Student: The target is the protein ArsC from Cyanophyceae: MKKVMFACRKNSCRSQIAEGFAKTLGVGKIAVTSSGLEAAKVHPGAIEVMGEIGIDITDQTSKSIRDFNPEDYDAVISLCGCGVNLPEGWVLQEIFEDWLIDDPDGQPMETFRRVRDEIKAKVIRLIEQLSR

The starting antibody Fv is: VH: EVQLQQSGPELVKPGASVKISCKASGYTSTNGKTNWMKQSPEKSLEWIGEIKLDDGKTTDNQKFKAKATLTVDKSSSTAYMQLKSLTSEDSAVYYCARASNLYWGQGTSVTVSS VL: DIVLTQSPASLAVSLGQRATISCRASESSESDSYDYLQWYQQKPGQPPKVLIYAATLLASGVPARFSGSGSGTDFSLNIHPVEEDDIAMYFCQQYGVNSETFGGGTKLEIK

Predicted structure:
């Protein structure tokens, strides 16, 4: 079973949404977690837009990538364009992608919904790729 | 569509116990937390506690720790709250909620009468 | 524990005018950039309905005449223009890591 790290700068919104989708849609196919360059708190907007579609992420937490060992993971996905700032062990992973998803923080809820739907599509493709 | 269905009204005597159920349907994930709230006729809403659906761990409001016990049956997607040693002070409508209180059950009226 | 003080307890407003409800926290729940404060509407015989997340984010399906503002310890719910359908109880709630606290409520009536 492939192990995936989703990362963004604060692990508050985009990477939390990705973790929520991957845990729900990738059950039995992949193992996932999320982290950031800085630990913060889960964004209430992320909780809301995931809840709207029946995915409850209120048990997820914001975590620092420094607390994880790159050797334990098969893939790392950056969502924020911050992939170049990750510690070198993460950048050298067999599968390294940077999805460059817009930051919805400070924007209306419709921006959160658009970002959620974009992340969903990319997570679905990632699960398919990793389950071959 | 997401729905939380609570068990029906309870009319009970002082000193008794009741167990309120909250069955979730329409969710695409089994993760998350169920919150429980009390609303008495002359008081605001009060948070009783929460329970994680995957492992049954709780965070309880200290005020209700001796009164309420929260449990979950993951296989039926049903959360439970047991209220014990009931008094007239416990007469209220009790609610379950999920996803940062985006979804609420319809409420369960508990009436404690002598 | 955080105490939320709502004011006023009761408010009568003419149709089409502005209603403003205040919620003050005894201390901030926030250690970072987010305010964990929600606003609810509750009509008789119904559960509460979320209007506003994170002090300012409008919940799905809620009309734009509702808005939330404030940060830290001082928060407001605004309704403009007030419509007859807005007759209800309104609550603020602060949620955090260890607990959730509700305000005492504000009854909105049309005068």
């Amino acid at each position: 079973m492939k192990k995936v790290m989703f990362a963004c700068r604060k692990n508050s919104c985009r990477s939390q949404i990705a973790e929520g989708f991957a845990k729900t849609l990738g059950v039995g196919k992949i193992a996932v977690t999320s982290s950031g360059l800085e630990a913060a708190k889960v964004h209430p907007g992320a909780i809301e837009v995931m809840g709207e579609i029946g995915i409850d992420i209120t048990d997820q937490t914001s975590k620092s990538i420094r607390d994880f060992n790159p050797e334990d993971y098969d893939a790392v996905i950056s969502l924020c364009g911050c992939g170049v700032n990750l510690p070198e062990g993460w950048v050298l992973q067999e599968i390294f992608e940077d999805w460059l998803i817009d930051d919805p923080d400070g924007q209306p809820m419709e921006t959160f919904r658009r970002v959620r739907d974009e992340i969903k599509a990319k997570v679905i493709r990632l699960i398919e790729q990793l389950s071959r | 569509e997401v729905q939380l269905q609570q068990s029906g009204p309870e009319l009970v005597k002082p000193g008794a116990s009741v167990k309120i159920s909250c069955k979730a349907s329409g969710y695409t994930s089994t993760n998350g937390k169920t919150n429980w709230m009390k609303q008495s006729p002359e008081k605001s809403l009060e948070w009783i506690g929460e329970i994680k659906l995957d492992d049954g761990k709780t965070t309880d409001n200290q005020k209700f720790k001796a009164k309420a016990t929260l449990t979950v049956d993951k296989s039926s997607s049903t959360a439970y709250m047991q209220l014990k040693s009931l008094t007239s002070e416990d007469s209220a409508v009790y609610y379950c909620a999920r996803a940062s209180n985006l979804y609420w059950g319809q409420g369960t009226s508990v009436t404690v009468s002598s | 524990d955080i105490v939320l003080t709502q004011s006023p307890a009761s408010l009568a407003v003419s149709l089409g005018q502005r209603a403003t409800i205040s919620c003050r926290a005894s201390e901030s729940s926030e250690s970072d950039s987010y305010d964990y404060l929600q606003w609810y509407q509750q009509k008789p015989g119904q559960p509460p309905k979320v209007l506003i997340y994170a002090a300012t984010l409008l919940a799905s399906g809620v009309p734009a005449r509702f808005s939330g503002s404030g940060s830290g310890t001082d928060f407001s719910l605004n309704i403009h223009p007030v419509e007859e359908d807005d007759i209800a109880m309104y609550f603020c709630q602060q949620y955090g890591v260890n607990s959730e606290t509700f305000g005492g409520g504000t009854k909105l009536e049309i005068k």

Tutor: All structures and binding changes here are computed predictions, with no measurement to confirm them.

Student: With each chain numbered sequentially, rank heavy-chain Leu102Phe + light-chain Tyr53Asp against the starting baseline: which binds more strongly?

Tutor: The baseline is predicted to. Light-chain Tyr53, a framework residue, hydrogen-bonds to target Glu48 and rests against it, whereas aspartate puts a negative charge beside that glutamate. In CDR-H3, position 102 trades contact with target Gly51 for Glu48. Repulsion is a plausible cause, though the two substitutions aren't separated.

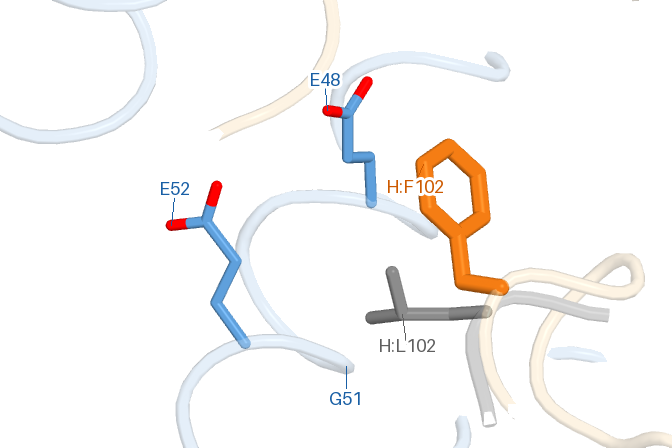
Heavy-chain Leu102Phe, with the old side chain gray, the new one orange, and target Glu48, Gly51 and Glu52 blue. In every panel, a dashed line is a polar contact in that particular model; only those that persist from model to model count as bonds in the text.

Student: True or false: light-chain Asp32Gln strengthens binding.

Tutor: False; predicted binding is essentially unchanged. Neither side chain at this CDR-L1 position keeps a lasting contact with the target, which may be why the charge matters little.

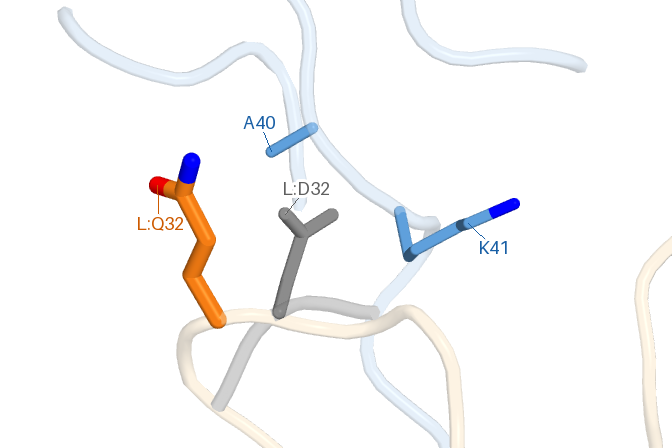
Light-chain Asp32Gln with target Ala40 and Lys41.

Student: What does light-chain Tyr34Thr + Leu57Phe do to binding?

Tutor: It greatly weakens predicted binding. Tyr34 in CDR-L1 hydrogen-bonds to target Ser12 and also lies against Lys41, His43 and Pro44; the shorter threonine holds none of them. In CDR-L2, position 57 moves from target Met109 to His43 and Pro44. Heavy-chain Thr28 and Ala99 lose hydrogen bonds too, suggesting that the pair disturbs the wider fit.

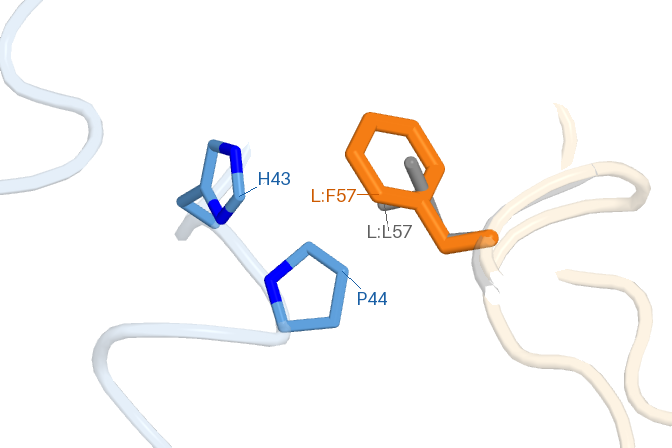
Light-chain Leu57Phe with target His43 and Pro44, the old binder laid onto the new pose.

Student: Any binding penalty from heavy-chain Tyr103Asn + light-chain Ser60Trp?

Tutor: Yes, a large predicted penalty. Tyr103 in CDR-H3 sits against target Gly51 and hydrogen-bonds to the backbone of Gly51 and Glu52, while Ser60 in CDR-L2 touches that same glutamate. The candidate can't be placed reliably on the target, so blaming the lost ring or tryptophan's bulk is conjecture.

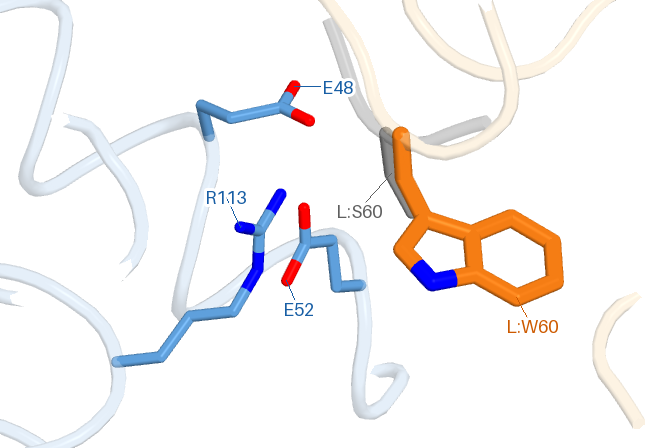
Light-chain Ser60Trp laid onto the baseline's pose, with target Glu48, Glu52 and Arg113.

Student: Up, down, or flat: binding after heavy-chain Leu102Ile + Tyr103Lys?

Tutor: Sharply down, by prediction. Both original residues lean on target Gly51, and no dependable arrangement emerges for their replacements. Glycine leaves the helix backbone exposed, a surface that may suit a flat ring better than a flexible, charged lysine.

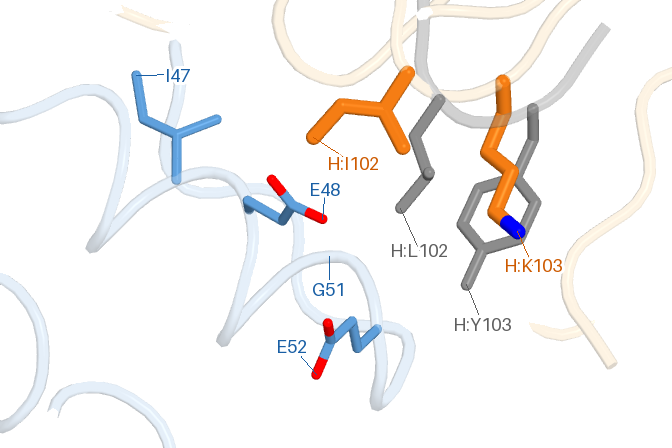
Heavy-chain Leu102Ile + Tyr103Lys with target Ile47, Glu48, Gly51 and Glu52.

Student: Would heavy-chain Tyr103Ile alone make the binder better?

Tutor: Probably not; predicted binding looks far worse, and the docking is again uncertain. This time Tyr103 is isolated. Isoleucine is hydrophobic but has neither a ring nor a hydroxyl, so I infer that the target backbone around Gly51 favors tyrosine's shape, its hydrogen bonding, or both.

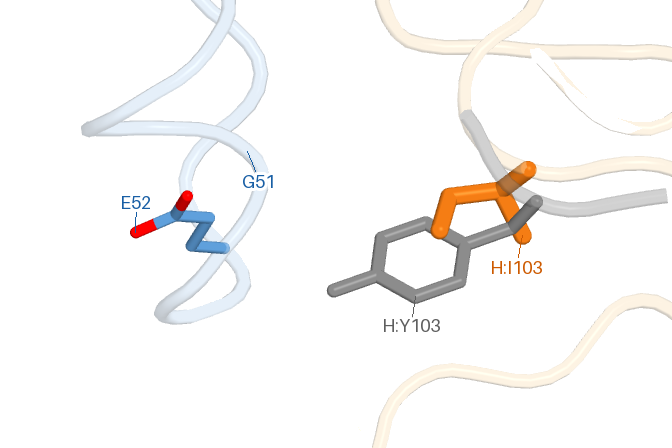
Heavy-chain Tyr103Ile with target Gly51 and Glu52.

Student: Rank heavy-chain Thr28Asp against the baseline: which binds more strongly?

Tutor: Neither; they are predicted to be equivalent. Thr28 in CDR-H1 hydrogen-bonds to the backbone of target Gly54 through both its backbone and its side chain. Aspartate only grazes target Thr24 and Gly54, and the contacts don't explain why that loss is tolerated.

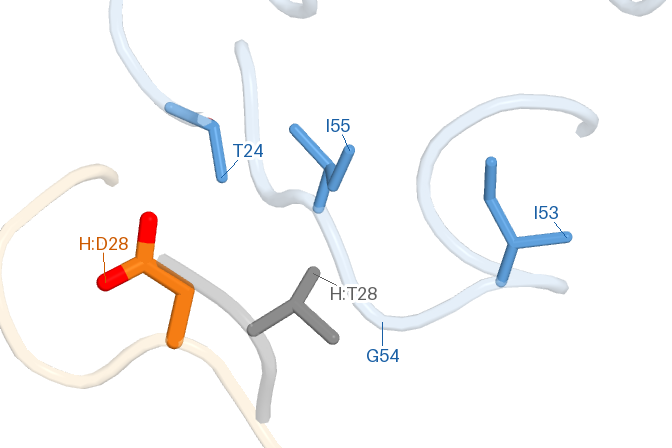
Heavy-chain Thr28Asp with target Thr24, Ile53, Gly54 and Ile55.

Student: True or false: heavy-chain Ala99Asn strengthens binding.

Tutor: True, predicted binding improves, and this becomes the baseline. Ala99 in CDR-H3 hydrogen-bonds through its backbone to target Asp56; the larger asparagine packs against that residue instead. Light-chain Ser60 gains a hydrogen bond to target Glu48, while heavy-chain Leu102 and light-chain Tyr34 and Ala54 give up contacts. Asparagine may fill the space better, though the changes are mixed.

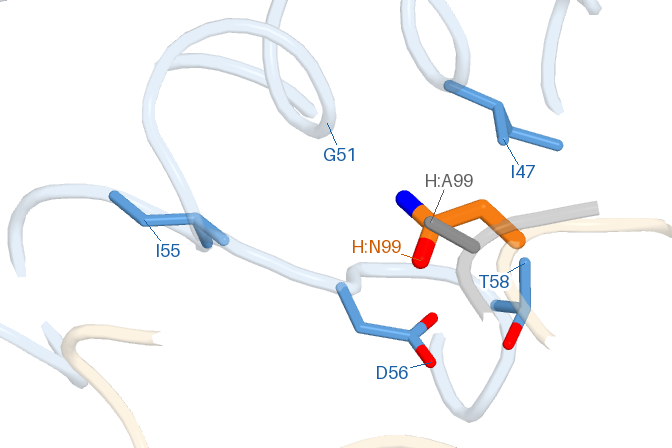
Heavy-chain Ala99Asn with target Ile47, Gly51, Ile55, Asp56 and Thr58.

Student: What does heavy-chain Ser100Ala do to binding?

Tutor: Nothing notable; modelled binding holds steady. Either residue at this CDR-H3 position merely brushes target Ile47 and Thr58, so the hydroxyl seems dispensable. Among other shifts, heavy-chain Ser29 leaves target Thr24 for Ile55 and a hydrogen bond to the Asp56 backbone.

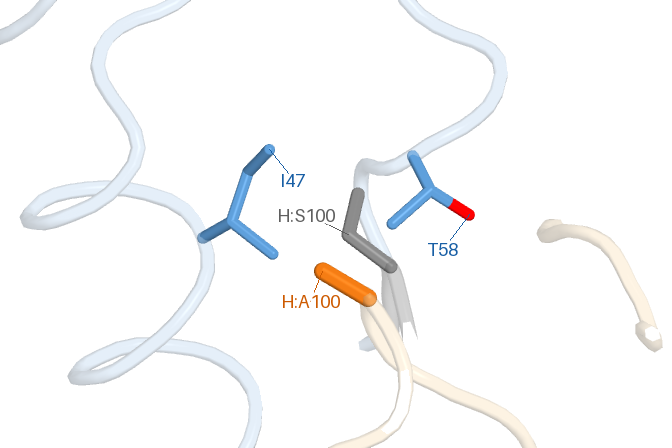
Heavy-chain Ser100Ala with target Ile47 and Thr58.

Student: Any binding penalty from heavy-chain Ser29Asn + Ser100Gly?

Tutor: None; it's a predicted bonus, and both join the baseline. In CDR-H1, Asn29 keeps serine's contact with target Thr24, adds Ile55 and hydrogen-bonds to the Asp56 backbone. Gly100 remains peripheral, but neighboring Asn99 now hydrogen-bonds to the backbone of target Ile47, although heavy-chain Thr28, Gly32 and Lys33 lose hydrogen bonds. Asparagine's reach or glycine's flexibility could be helping. Still, the previous candidate makes similar contacts at position 29 without benefit, so those alone aren't an explanation.

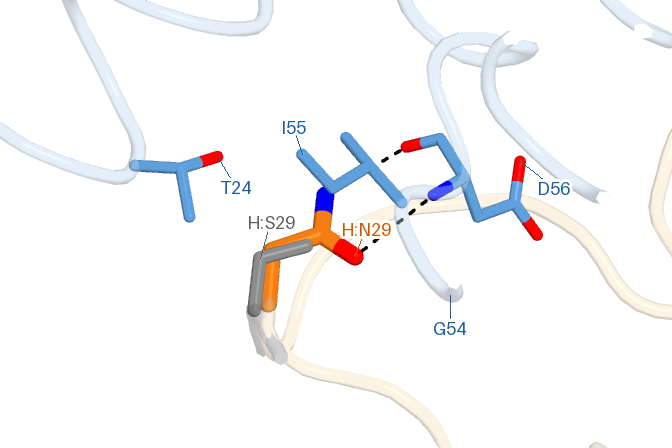
Heavy-chain Ser29Asn with target Thr24, Gly54, Ile55 and Asp56.

Student: Up, down, or flat: binding after heavy-chain Asp54Glu?

Tutor: Flat, as computed. Both acids at this CDR-H2 position sit near target Asp59, so any repulsion presumably persists. A salt bridge appears between light-chain Glu30 and target Lys41, while heavy-chain Leu102 lets go of target Glu48.

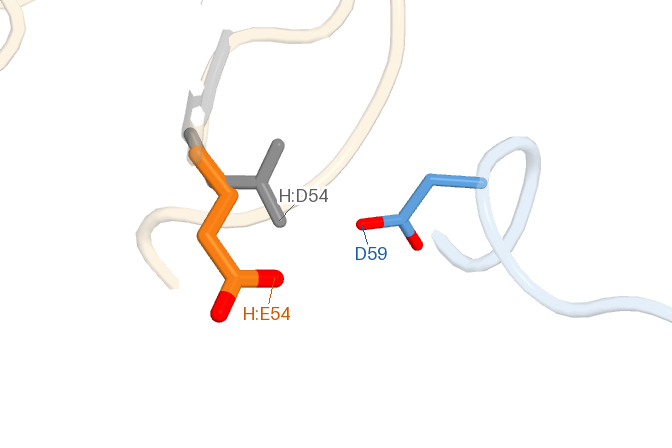
Heavy-chain Asp54Glu with target Asp59.

Student: Would light-chain Leu57Asn + Ser60Arg make the binder better?

Tutor: Probably not; predicted binding looks unchanged. Asparagine gives up leucine's hydrophobic contact with target Met109 and Phe112. Position 60 swaps a backbone hydrogen bond to target Glu48 for packing against Glu52, but brings a positive charge near target Arg113. These effects may cancel, or each may be small.

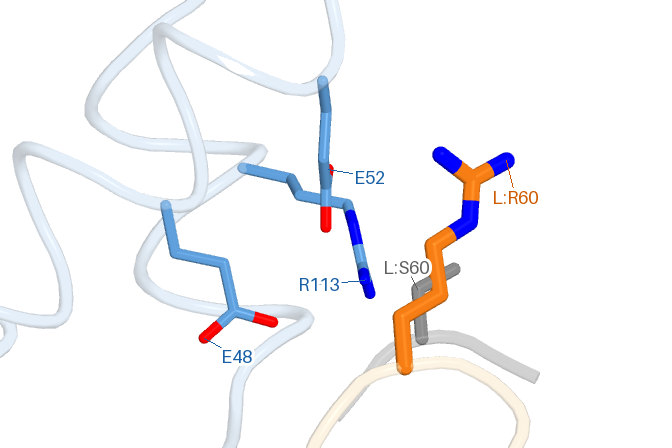
Light-chain Ser60Arg with target Glu48, Glu52 and Arg113.

Student: Rank heavy-chain Gly32Ser + light-chain Ser33Leu against the baseline: which binds more strongly?

Tutor: The baseline, by a wide predicted margin. Heavy-chain Gly32 skims target Asp56, Thr58 and Asp59, whereas serine presses against Asp56. Heavy-chain Arg98 loses its salt bridge to that aspartate, and heavy-chain Lys33 its backbone hydrogen bond to target Thr58. Light-chain position 33 goes from faint contact with target Lys10 and Asp105 to nothing steady. Crowding around Asp56 is plausible, but the leucine could contribute.

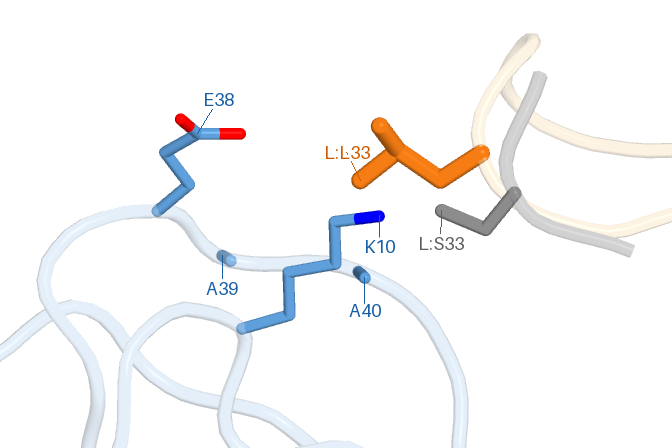
Light-chain Ser33Leu with target Lys10, Glu38, Ala39 and Ala40.

Student: True or false: light-chain Ser60Val strengthens binding.

Tutor: False; binding is expected to stay about the same. The hydrogen bond to target Glu48 uses the binder's backbone, and valine preserves it. Its added contact with target Glu52 apparently counts for little.

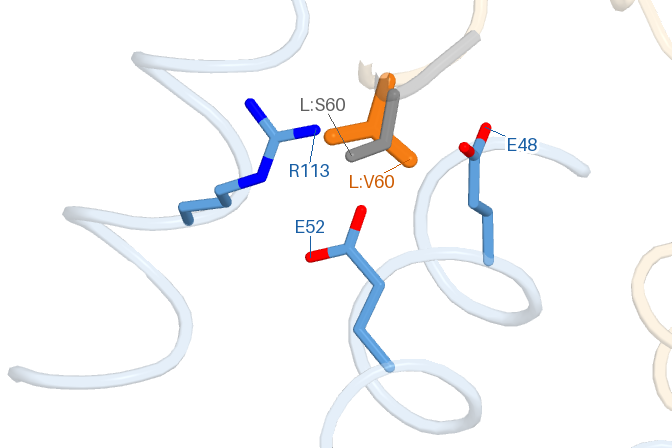
Light-chain Ser60Val with target Glu48, Glu52 and Arg113.

Student: What does heavy-chain Gly32Asn + heavy-chain Asp54Phe + light-chain Tyr36Ser do to binding?

Tutor: It weakens predicted binding severely. In the baseline, light-chain Tyr36 in CDR-L1 rests on target Lys41 and Pro44, while heavy-chain Gly32 and Asp54 lie near target Asp59. The candidate's placement is too uncertain to read new contacts. Losing the ring or enlarging the glycine might outweigh any relief from removing the acid.

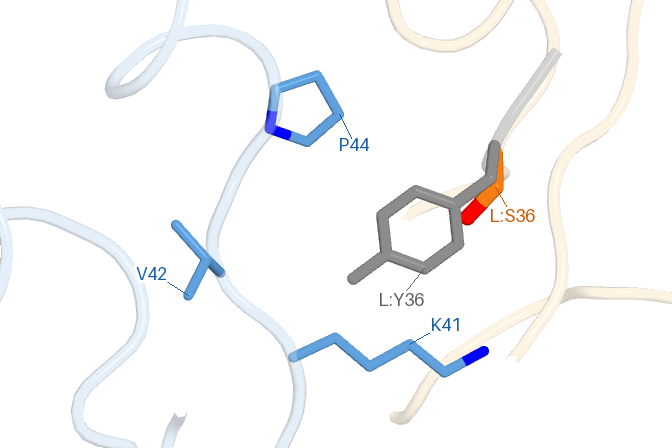
Light-chain Tyr36Ser laid onto the baseline's pose, with target Lys41, Val42 and Pro44.

Student: Any binding penalty from heavy-chain Asn29Ile + Tyr103Glu?

Tutor: Yes, a steep one is predicted, with no trustworthy structure of the complex. Isoleucine lacks the amide that bonds to the backbone of target Asp56. Glutamate replaces the ring on target Gly51 with an acid beside an already acidic helix. That fits the other Tyr103 replacements, though position 29 may share the blame.

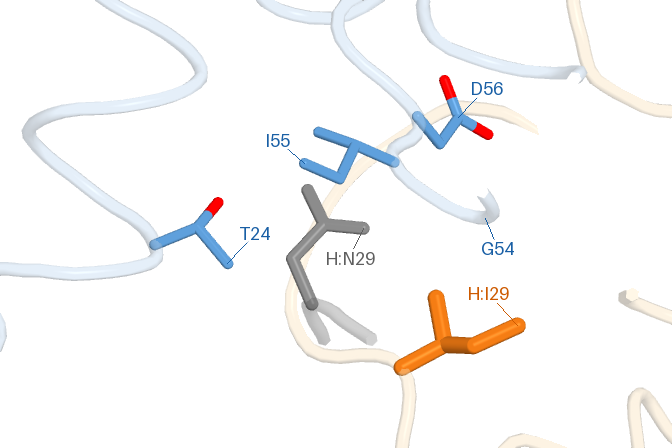
Heavy-chain Asn29Ile laid onto the baseline's pose, with target Thr24, Gly54, Ile55 and Asp56.

Student: Up, down, or flat: binding after heavy-chain Asn31Gly + heavy-chain Lys57Glu + light-chain Tyr95Asp?

Tutor: Up, by prediction, and all three are kept. Position 31 in CDR-H1 hardly meets target Asp56 and Asp59 before or after, and the other two, in CDR-H2 and CDR-L3, make no persistent target contact. Elsewhere, heavy-chain Gly32 regains its backbone hydrogen bond to target Asp59, and light-chain Tyr53 and Leu57 reach target Met109 and Pro108, respectively. The benefit may be indirect, and no single substitution can be credited.

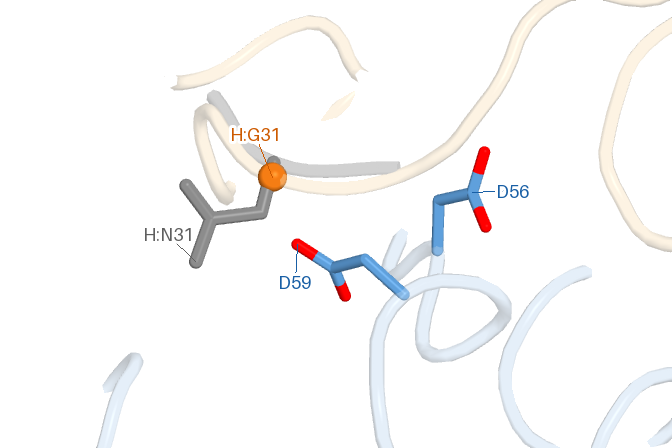
Heavy-chain Asn31Gly with target Asp56 and Asp59.

Student: Which design is best overall?

Tutor: That last candidate, which is predicted to bind far better than the start and has a confidently modelled interface. It carries heavy-chain Ser29Asn + Asn31Gly + Lys57Glu + Ala99Asn + Ser100Gly and light-chain Tyr95Asp.

Its sequence is: VH: EVQLQQSGPELVKPGASVKISCKASGYTNTGGKTNWMKQSPEKSLEWIGEIKLDDGETTDNQKFKAKATLTVDKSSSTAYMQLKSLTSEDSAVYYCARNGNLYWGQGTSVTVSS VL: DIVLTQSPASLAVSLGQRATISCRASESSESDSYDYLQWYQQKPGQPPKVLIYAATLLASGVPARFSGSGSGTDFSLNIHPVEEDDIAMYFCQQDGVNSETFGGGTKLEIK

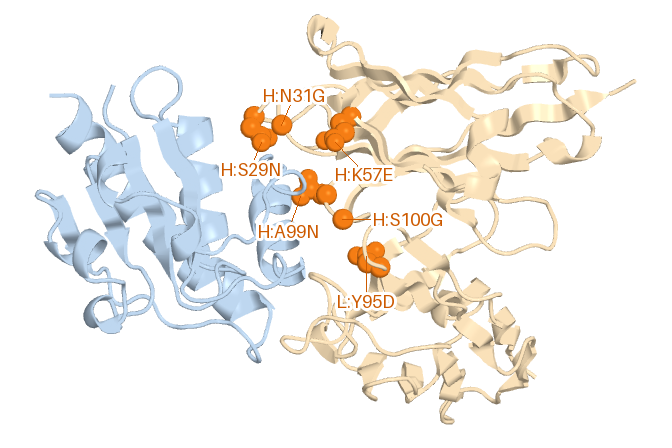
The final complex, with the target pale blue, the binder pale orange, and side chains that differ from the start as orange spheres.

Student: What does this target want from a binder?

Tutor: The predictions most clearly favor tyrosine at heavy-chain 103, lying on target Gly51 and bonding to its backbone. Around target Asp56 they favor polar heavy-chain partners: Arg98 for the salt bridge, Asn99, which helps on its own, and Asn29, which helps as part of a pair. Glycines at heavy-chain 31, 32 and 100 may give these loops room, though none is tested alone.

On the light chain, they favor keeping Tyr34, Tyr36 and Tyr53, whose rings cover the target from Lys41 to Glu48, although that evidence comes from combined substitutions. Light-chain Leu57 meets the target's hydrophobic Pro108, Met109 and Phe112 but seems less critical, and light-chain 32 and 60 accept some variety.

Above all, the predictions argue against replacing heavy-chain Tyr103. More tentatively, they discourage shrinking those light-chain tyrosines, enlarging heavy-chain Gly32, or placing an acid beside target Glu48.